Client: The target is a YlxR domain-containing protein from Micrococcaceae: MVPVRTCIGCRREVAQDKAIRLALTAAQNAEPAPPLVVWDTDRALPGRGAWLHRQRECLETALKRKAFNRAFRRTVDPRTLELHDIIGTDG

The starting binder is this nanobody: QVQLQESGGGLVQPGGSLRLSCAASGFTFSNNWMYWVRQAPEKGLEWVSTIIPDFNITEYKDSVKGRFTVSRDNAKNTLYLQMNSLKPEDAAQYYCATPKGRLSNLFYRGQGTQVTVSS

Here is the predicted structure of the unmutated complex.
Amino acid sequence: MVPVRTCIGCRREVAQDKAIRLALTAAQNAEPAPPLVVWDTDRALPGRGAWLHRQRECLETALKRKAFNRAFRRTVDPRTLELHDIIGTDG
Amino acid sequence: QVQLQESGGGLVQPGGSLRLSCAASGFTFSNNWMYWVRQAPEKGLEWVSTIIPDFNITEYKDSVKGRFTVSRDNAKNTLYLQMNSLKPEDAAQYYCATPKGRLSNLFYRGQGTQVTVSS
């Protein structure tokens, strides 16, 4: 039985094996920016997670709607999230 | 060589306004995430605002939301911070910043510009 998650981009349900997990890095540098959000492809990072369809539109919607902030209940920095990390060549 | 130069700081009364500028060179300004941070005496660096290249989406620290507006002019390689309704708590040295690399937690910063708010 594969768990079902909610995609933070489109807000629709997704089977866990069809989505990618997002997590916050634990980096503790004296940086001026909010915590980084990273792809957790191995589902190994501790803490709160969020889930996204592996699709351009879902990532773009999440950026536009500030869905990462909502999912992690704080201002976060999604700058490291690029489409080529989770999807193939653009169609 | 990345260079960032802030300007536009000064002395203002509570409730006043200032517009900060950040002239950028040595990198592709239009593709980079840009940040404003500030440092008051006895405090560490504090994040203020972010503007991202995609769709010019902006983020703000809660205490400045609705009062500050970040913007960019890619043709002039210039980042701006419009600060309205200034409060004594906004007094600080203001810096613009950009990450040294996409995955880096290290940032380039300029020398900053001082904002002083006094009655």
């Amino acid at each position: 039985m594969v768990p079902v998650r909610t995609c933070i981009g489109c807000r629709r349900e997704v089977a866990q094996d069809k989505a990618i997990r997002l997590a916050l890095t634990a980096a503790q540098n004296a940086e001026p920016a909010p915590p980084l959000v990273v792809w957790d492809t191995d589902r190994a990072l501790p803490g709160r997670g969020a889930w996204l369809h592996r699709q351009r539109e879902c990532l773009e919607t999440a950026l536009k709607r500030k869905a990462f902030n909502r999912a992690f209940r704080r201002t976060v920095d999604p700058r490291t999230l690029e489409l080529h990390d989770i999807i193939g060549t653009d169609g | 060589q990345v260079q960032l130069q802030e300007s536009g700081g000064g002395l203002v009364q509570p409730g006043g306004s200032l517009r900060l500028s950040c002239a950028a060179s040595g990198f592709t300004f239009s593709n980079n995430w840009m940040y404003w941070v500030r440092q008051a005496p006895e405090k560490g660096l504090e994040w203020v605002s972010t503007i991202i290249p995609d769709f010019n989406i902006t983020e703000y620290k809660d205490s400045v939301k609705g009062r500050f507006t970040v913007s960019r002019d890619n043709a002039k390689n210039t980042l701006y911070l419009q600060m309205n309704s200034l409060k004594p708590e906004d007094a600080a040295q203001y810096y613009c910043a950009t990450p040294k690399g996409r995955l880096s937690n290290l940032f380039y910063r300029g020398q900053g510009t001082q904002v002083t708010v006094s009655s």

Where do they meet?

Consultant: The nanobody covers the target's loops around Glu31 to Pro34 and Thr75 to Glu82, plus helical residues including Leu63, Lys64 and Asp85. Every structure and binding effect here is computed, not measured. Numbering runs sequentially along each chain, without an antibody scheme.

Client: What do Asn105→Arg and Leu106→Glu do in the binder's CDR3?

Consultant: The variant is superior by the score and becomes the running best. Asn105 only rests against target Glu31, whereas Arg105 forms a salt bridge with it, hydrogen-bonds to Thr25 and touches Gln28 and Leu36. Binder position 106 goes from grazing Glu31 to no lasting contact. Arginine's reach and charge plausibly help, though the mutations are not separated.

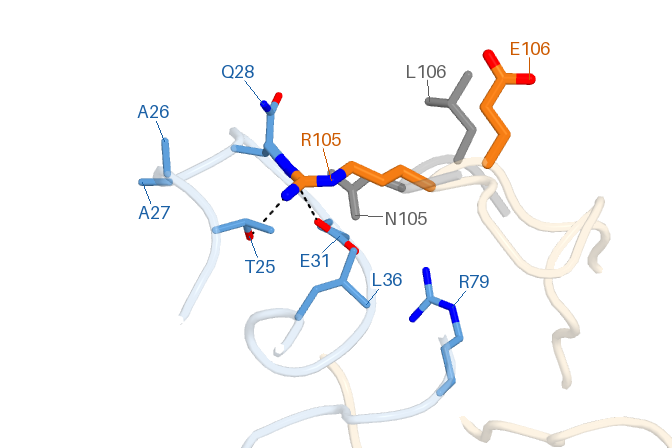
Asn105→Arg and Leu106→Glu, with old side chains gray, new ones orange, and target residues including Thr25, Gln28, Glu31 and Leu36 blue. These views use one predicted model apiece and draw its polar contacts as dashes; only those that persist from model to model count as bonds in the text.

Client: And Tyr35→Val, in CDR1?

Consultant: It is far inferior by the score. Tyr35 lies against target Ala33 and Asp77 and hydrogen-bonds to the latter. The variant has no reliable predicted placement, perhaps because valine lacks both the reach and the hydroxyl.

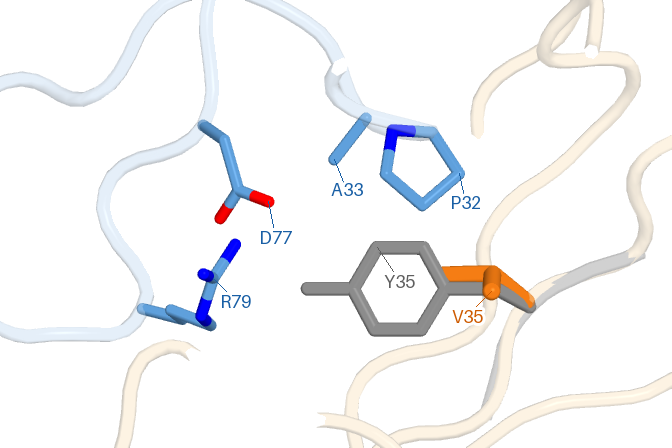
Tyr35→Val, overlaid on the earlier pose, near target Ala33, Asp77 and Arg79.

Client: What about Ile57→Leu with Thr58→Gln, in CDR2?

Consultant: This pair is superior by the score and carries forward. Ile57 touches target Leu63 and Lys64; Leu57 keeps Lys64, while binder Asp54 now meets Leu63. Position 58 bonds to target Lys66 through its backbone either way. These small shifts do not clearly explain the gain.

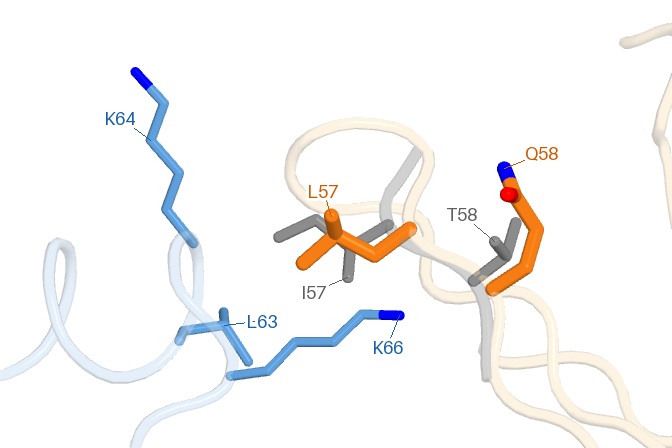
Ile57→Leu and Thr58→Gln beside target Leu63, Lys64 and Lys66.

Client: How does Trp33→Glu in CDR1 fare with Arg105→Tyr?

Consultant: By the score it is far inferior to the running best. Trp33 lies against target Pro78 and Arg79, and Arg105 hydrogen-bonds to Thr25 and Gln28. The new arrangement is uncertain; losing either the broad ring or the positive charge could contribute.

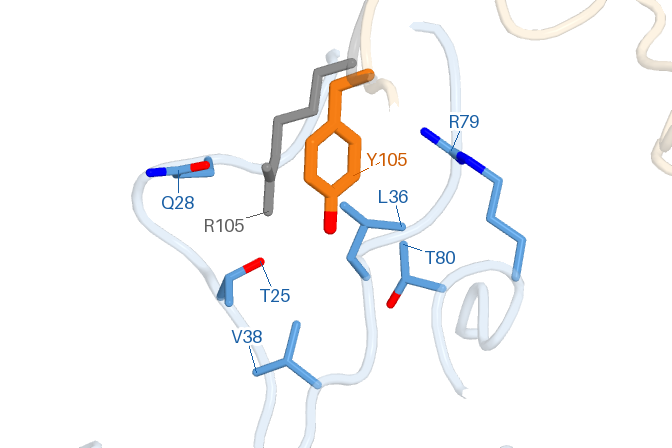
Arg105→Tyr, overlaid on the earlier pose, near target Thr25, Gln28 and Leu36.

Client: And Arg102→Gly with Phe107→Ile, both in CDR3?

Consultant: That variant is far inferior by the score. Arg102 forms salt bridges with target Glu82 and Asp85 and bonds to the Thr80 backbone, while Phe107 only brushes Ala33 and Arg79. No dependable complex emerges. Glycine cannot pair with those acids, but either mutation may matter.

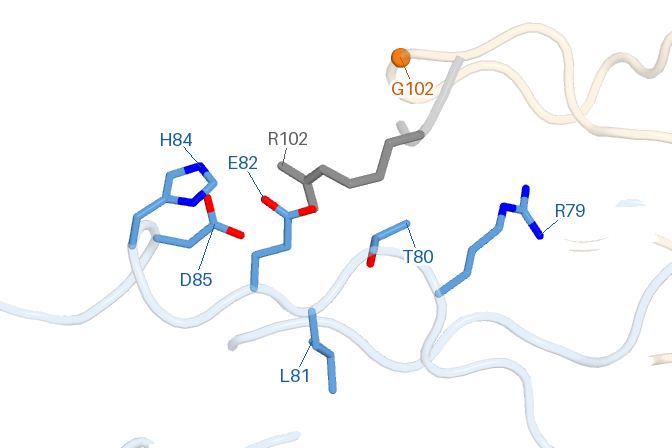
Arg102→Gly, overlaid on the earlier pose, near target Thr80, Glu82 and Asp85.

Client: What about Arg102→His alone?

Consultant: It too is far inferior by the score, and its placement is unresolved. Histidine is shorter and mostly neutral, which suggests that engaging target Glu82 and Asp85 takes a long, positive side chain.

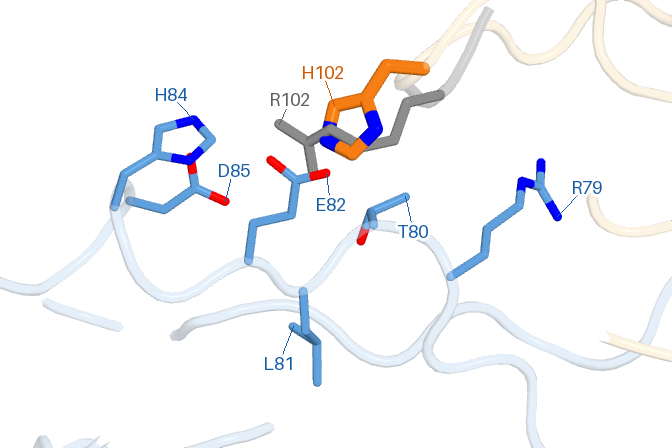
Arg102→His, overlaid on the earlier pose, near target Glu82 and Asp85.

Client: In CDR2, what comes of Asp54→Leu and Phe55→Asn?

Consultant: The result is inferior by the score. Leu54 touches target Leu63 as aspartate does, but Asn55 gives up the ring's contacts with Leu63 and Lys64. Binder Tyr35 also loses a hydrogen bond to target Arg79, and binder Glu59 its contact with Thr75. The cost may be spread across these changes.

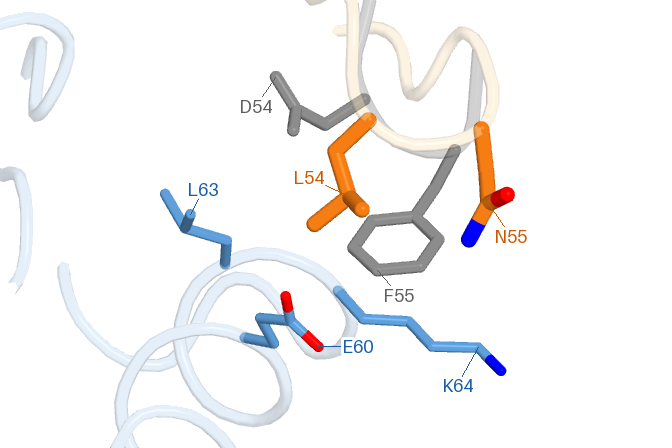
Asp54→Leu and Phe55→Asn beside target Glu60, Leu63 and Lys64.

Client: And Tyr35→Gly with Arg105→Trp?

Consultant: Far inferior by the score, with no trustworthy pose. Glycine cannot supply Tyr35's hydrogen bonds to target Asp77 and Arg79, and tryptophan puts a rigid ring where arginine bonds to Thr25 and Gln28. Either could be responsible.

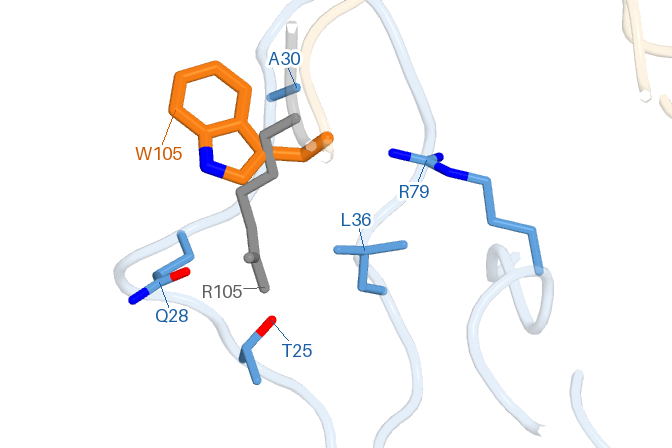
Arg105→Trp, overlaid on the earlier pose, near target Thr25, Gln28 and Leu36.

Client: How does Tyr35→His do?

Consultant: It is inferior by the score, by a wide margin. Histidine keeps a polar ring, yet the binder cannot be placed reliably. Presumably it is too short to put a donor where tyrosine's hydroxyl meets target Asp77.

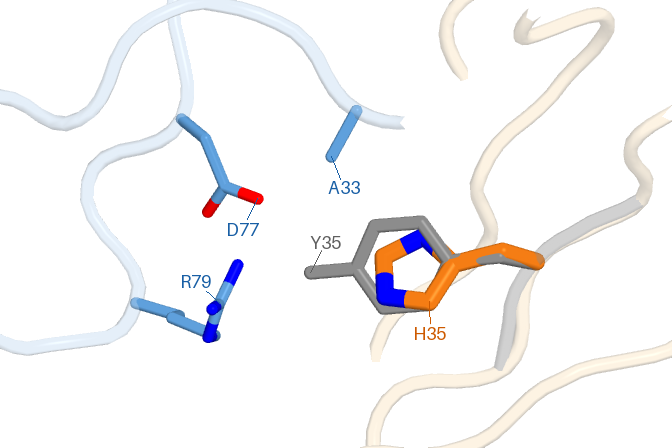
Tyr35→His, overlaid on the earlier pose, near target Ala33, Asp77 and Arg79.

Client: What about Arg105→Asn with Phe107→Leu?

Consultant: The pair is far inferior by the score, and its contacts are uncertain. It removes the arginine bonded to target Thr25 and Gln28 and the ring skimming Ala33 and Arg79. The starting design has a defined interface with Asn105, so Phe107 may matter more than its light contacts suggest.

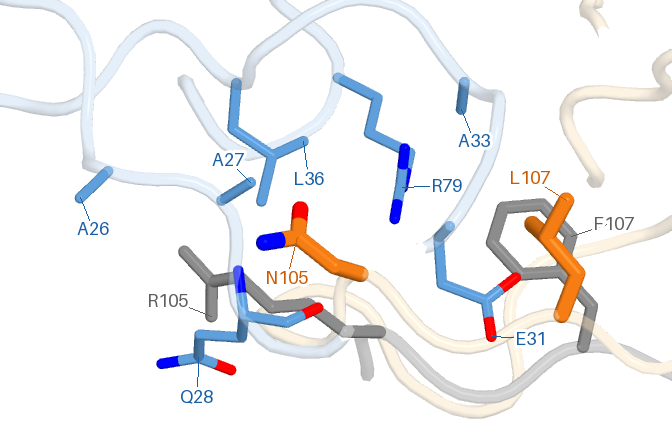
Arg105→Asn and Phe107→Leu near target Gln28, Glu31, Ala33 and Arg79.

Client: And Ser104→Val, in CDR3?

Consultant: By the score, far inferior. Ser104 bonds to target Arg79 through its backbone, which valine could also do, yet no convincing pose results. The contacts leave this unexplained; a branched side chain might crowd or reshape the loop.

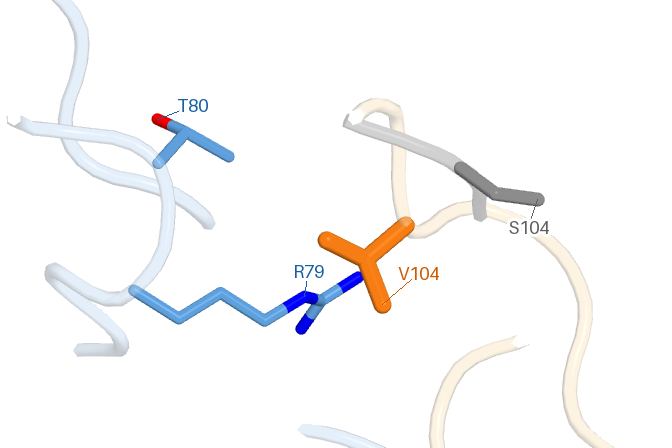
Ser104→Val, overlaid on the earlier pose, near target Arg79 and Thr80.

Client: What happens with Tyr35→Gln and Leu57→Phe?

Consultant: This variant is far inferior by the score, with an unsettled structure. Glutamine can hydrogen-bond but lacks the ring that meets target Ala33, while phenylalanine adds bulk where Leu57 touches target Lys64. Their effects cannot be separated.

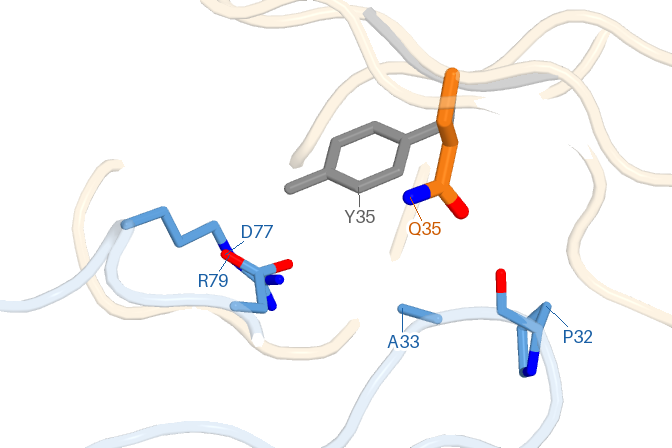
Tyr35→Gln, overlaid on the earlier pose, near target Ala33, Asp77 and Arg79.

Client: And Phe55→Gly with Leu57→Ile?

Consultant: It is about level by the score, so the running best stays. Gly55 loses the ring's contacts with target Leu63 and Lys64, and binder Asp54 leaves Leu63. Ile57, however, touches both, where Leu57 touches only Lys64. Either isoleucine compensates or the ring contributes little.

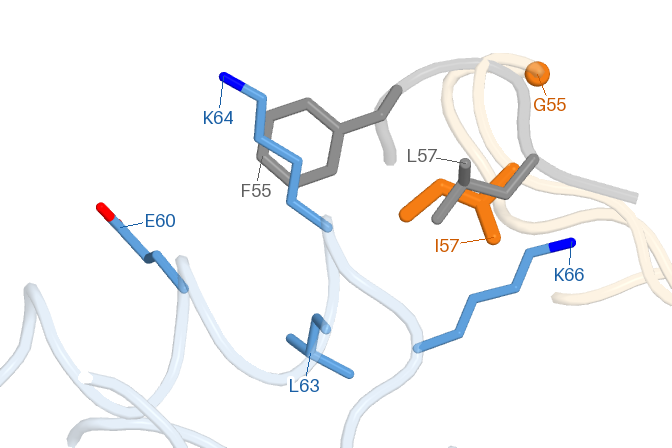
Phe55→Gly and Leu57→Ile beside target Leu63 and Lys64.

Client: What of Trp33→Leu with Tyr35→Thr?

Consultant: Together they are far inferior by the score and yield no clear pose. Both CDR1 rings give way to smaller side chains, probably thinning the packing on target Pro78, Arg79 and Ala33 and removing the bond to Asp77.

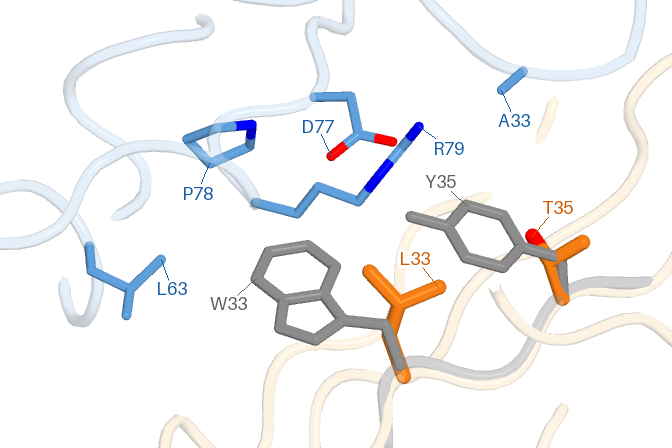
Trp33→Leu and Tyr35→Thr, overlaid on the earlier pose, near target Asp77, Pro78 and Arg79.

Client: And Tyr35→Ser with Arg105→Leu?

Consultant: Again far inferior by the score, with the geometry in doubt. Serine probably falls short of target Asp77, and leucine's side chain cannot replace arginine's hydrogen bonds to target Thr25 and Gln28.

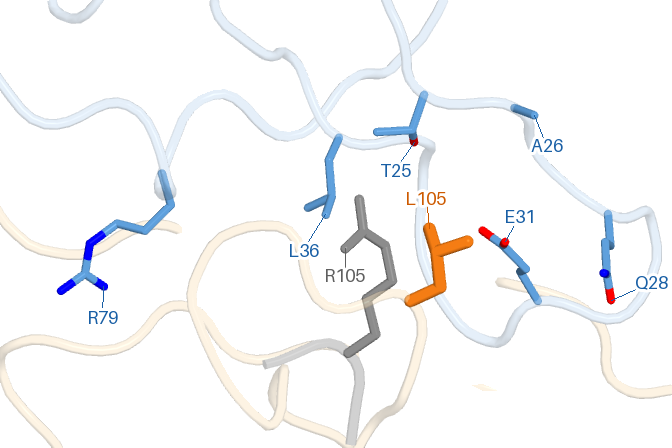
Arg105→Leu near target Thr25, Gln28, Glu31 and Leu36.

Client: How does Asp54→Lys fare?

Consultant: It is superior by the score and joins the running best. Asp54 merely touches target Leu63, whereas Lys54 forms a salt bridge with Glu60. Matching that acid's charge apparently outweighs two losses: binder Tyr35's bond to Arg79 and binder Arg102's salt bridge with Glu82.

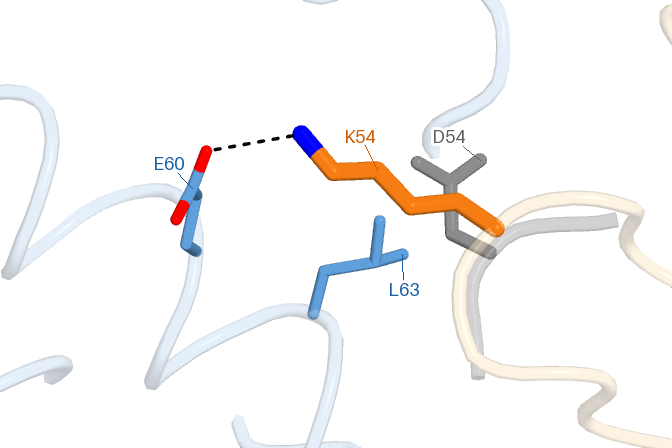
Asp54→Lys beside target Glu60 and Leu63.

Client: And Phe55→Gln with Gln58→Asp?

Consultant: That is far inferior by the score to the new running best. Gln55 loses the ring's packing on target Glu60, Leu63 and Lys64, and binder Lys54's salt bridge disappears. Asp58 keeps the backbone bond to target Lys66, and binder Tyr35 and Arg105 gain contacts with Arg79 and Glu31, respectively. The ring may support Lys54, or the added acid may divert it.

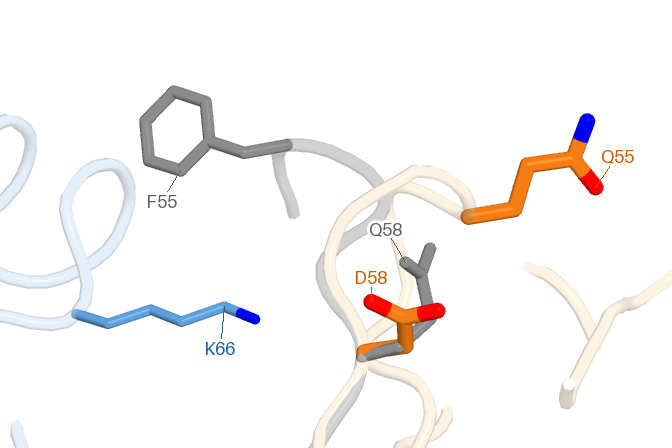
Phe55→Gln and Gln58→Asp near target Lys66, with the old binder overlaid on the new pose.

Client: What about Arg105→Asp?

Consultant: It is inferior by the score. Arg105 pairs with target Glu31, bonds to the Ala26 backbone and touches Gln28 and Leu36; Asp105 touches only Ala27. A short acid probably suits Glu31 poorly, even though binder Tyr35 regains its bond to Arg79 and binder Arg102 adds packing against Thr80.

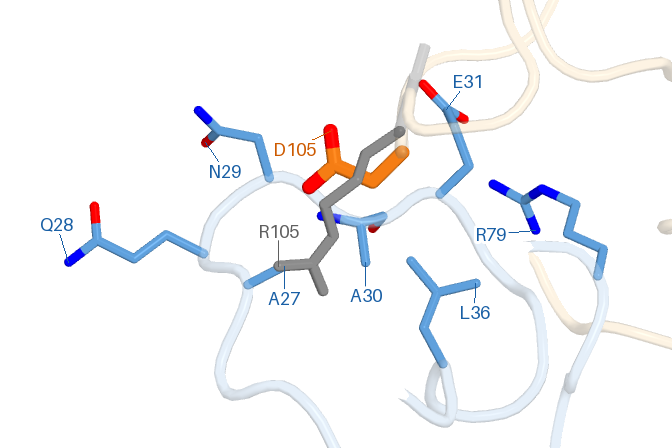
Arg105→Asp near target Ala27, Gln28, Glu31 and Leu36.

Client: Which design is best overall?

Consultant: The one carrying Asp54→Lys, Ile57→Leu, Thr58→Gln, Asn105→Arg and Leu106→Glu: QVQLQESGGGLVQPGGSLRLSCAASGFTFSNNWMYWVRQAPEKGLEWVSTIIPKFNLQEYKDSVKGRFTVSRDNAKNTLYLQMNSLKPEDAAQYYCATPKGRLSREFYRGQGTQVTVSS

It is far superior to the start by the score, and its interface is predicted with confidence.

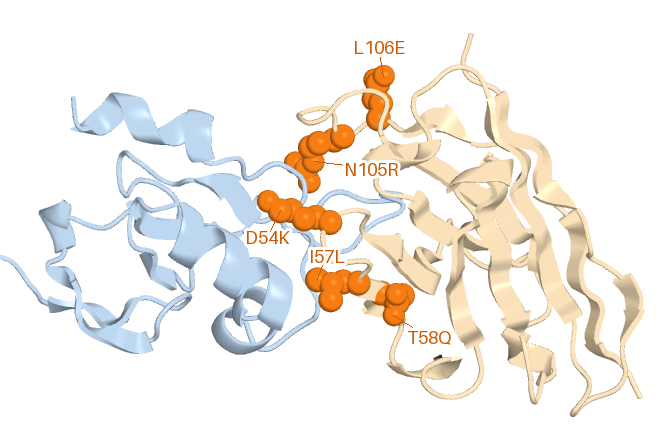
The final complex, with the target pale blue, the binder pale orange and side chains that differ from the start as orange spheres.

Client: So what does this target want from a binder?

Consultant: The predictions favor long, positive side chains facing its acids: binder Lys54 at Glu60, Arg102 at Glu82 and Asp85, and Arg105 at Glu31. They also favor Tyr35, hydrogen-bonded to target Asp77, and a small serine at 104 beside target Arg79. Single mutations support each choice.

Binder Trp33 and Phe107, both against target Arg79, look worth keeping, though that evidence comes from paired mutations. Phe55's value seems to depend on its neighbours, and position 57 accepts leucine or isoleucine. Framework Val37 and Trp47 cover target Pro32, and binder Glu59 pairs with target Lys66, but no variant tests them.

The predictions argue against shortening Tyr35, replacing Arg102 with a short or neutral residue, branching at 104, or placing an acid at 54 or 105.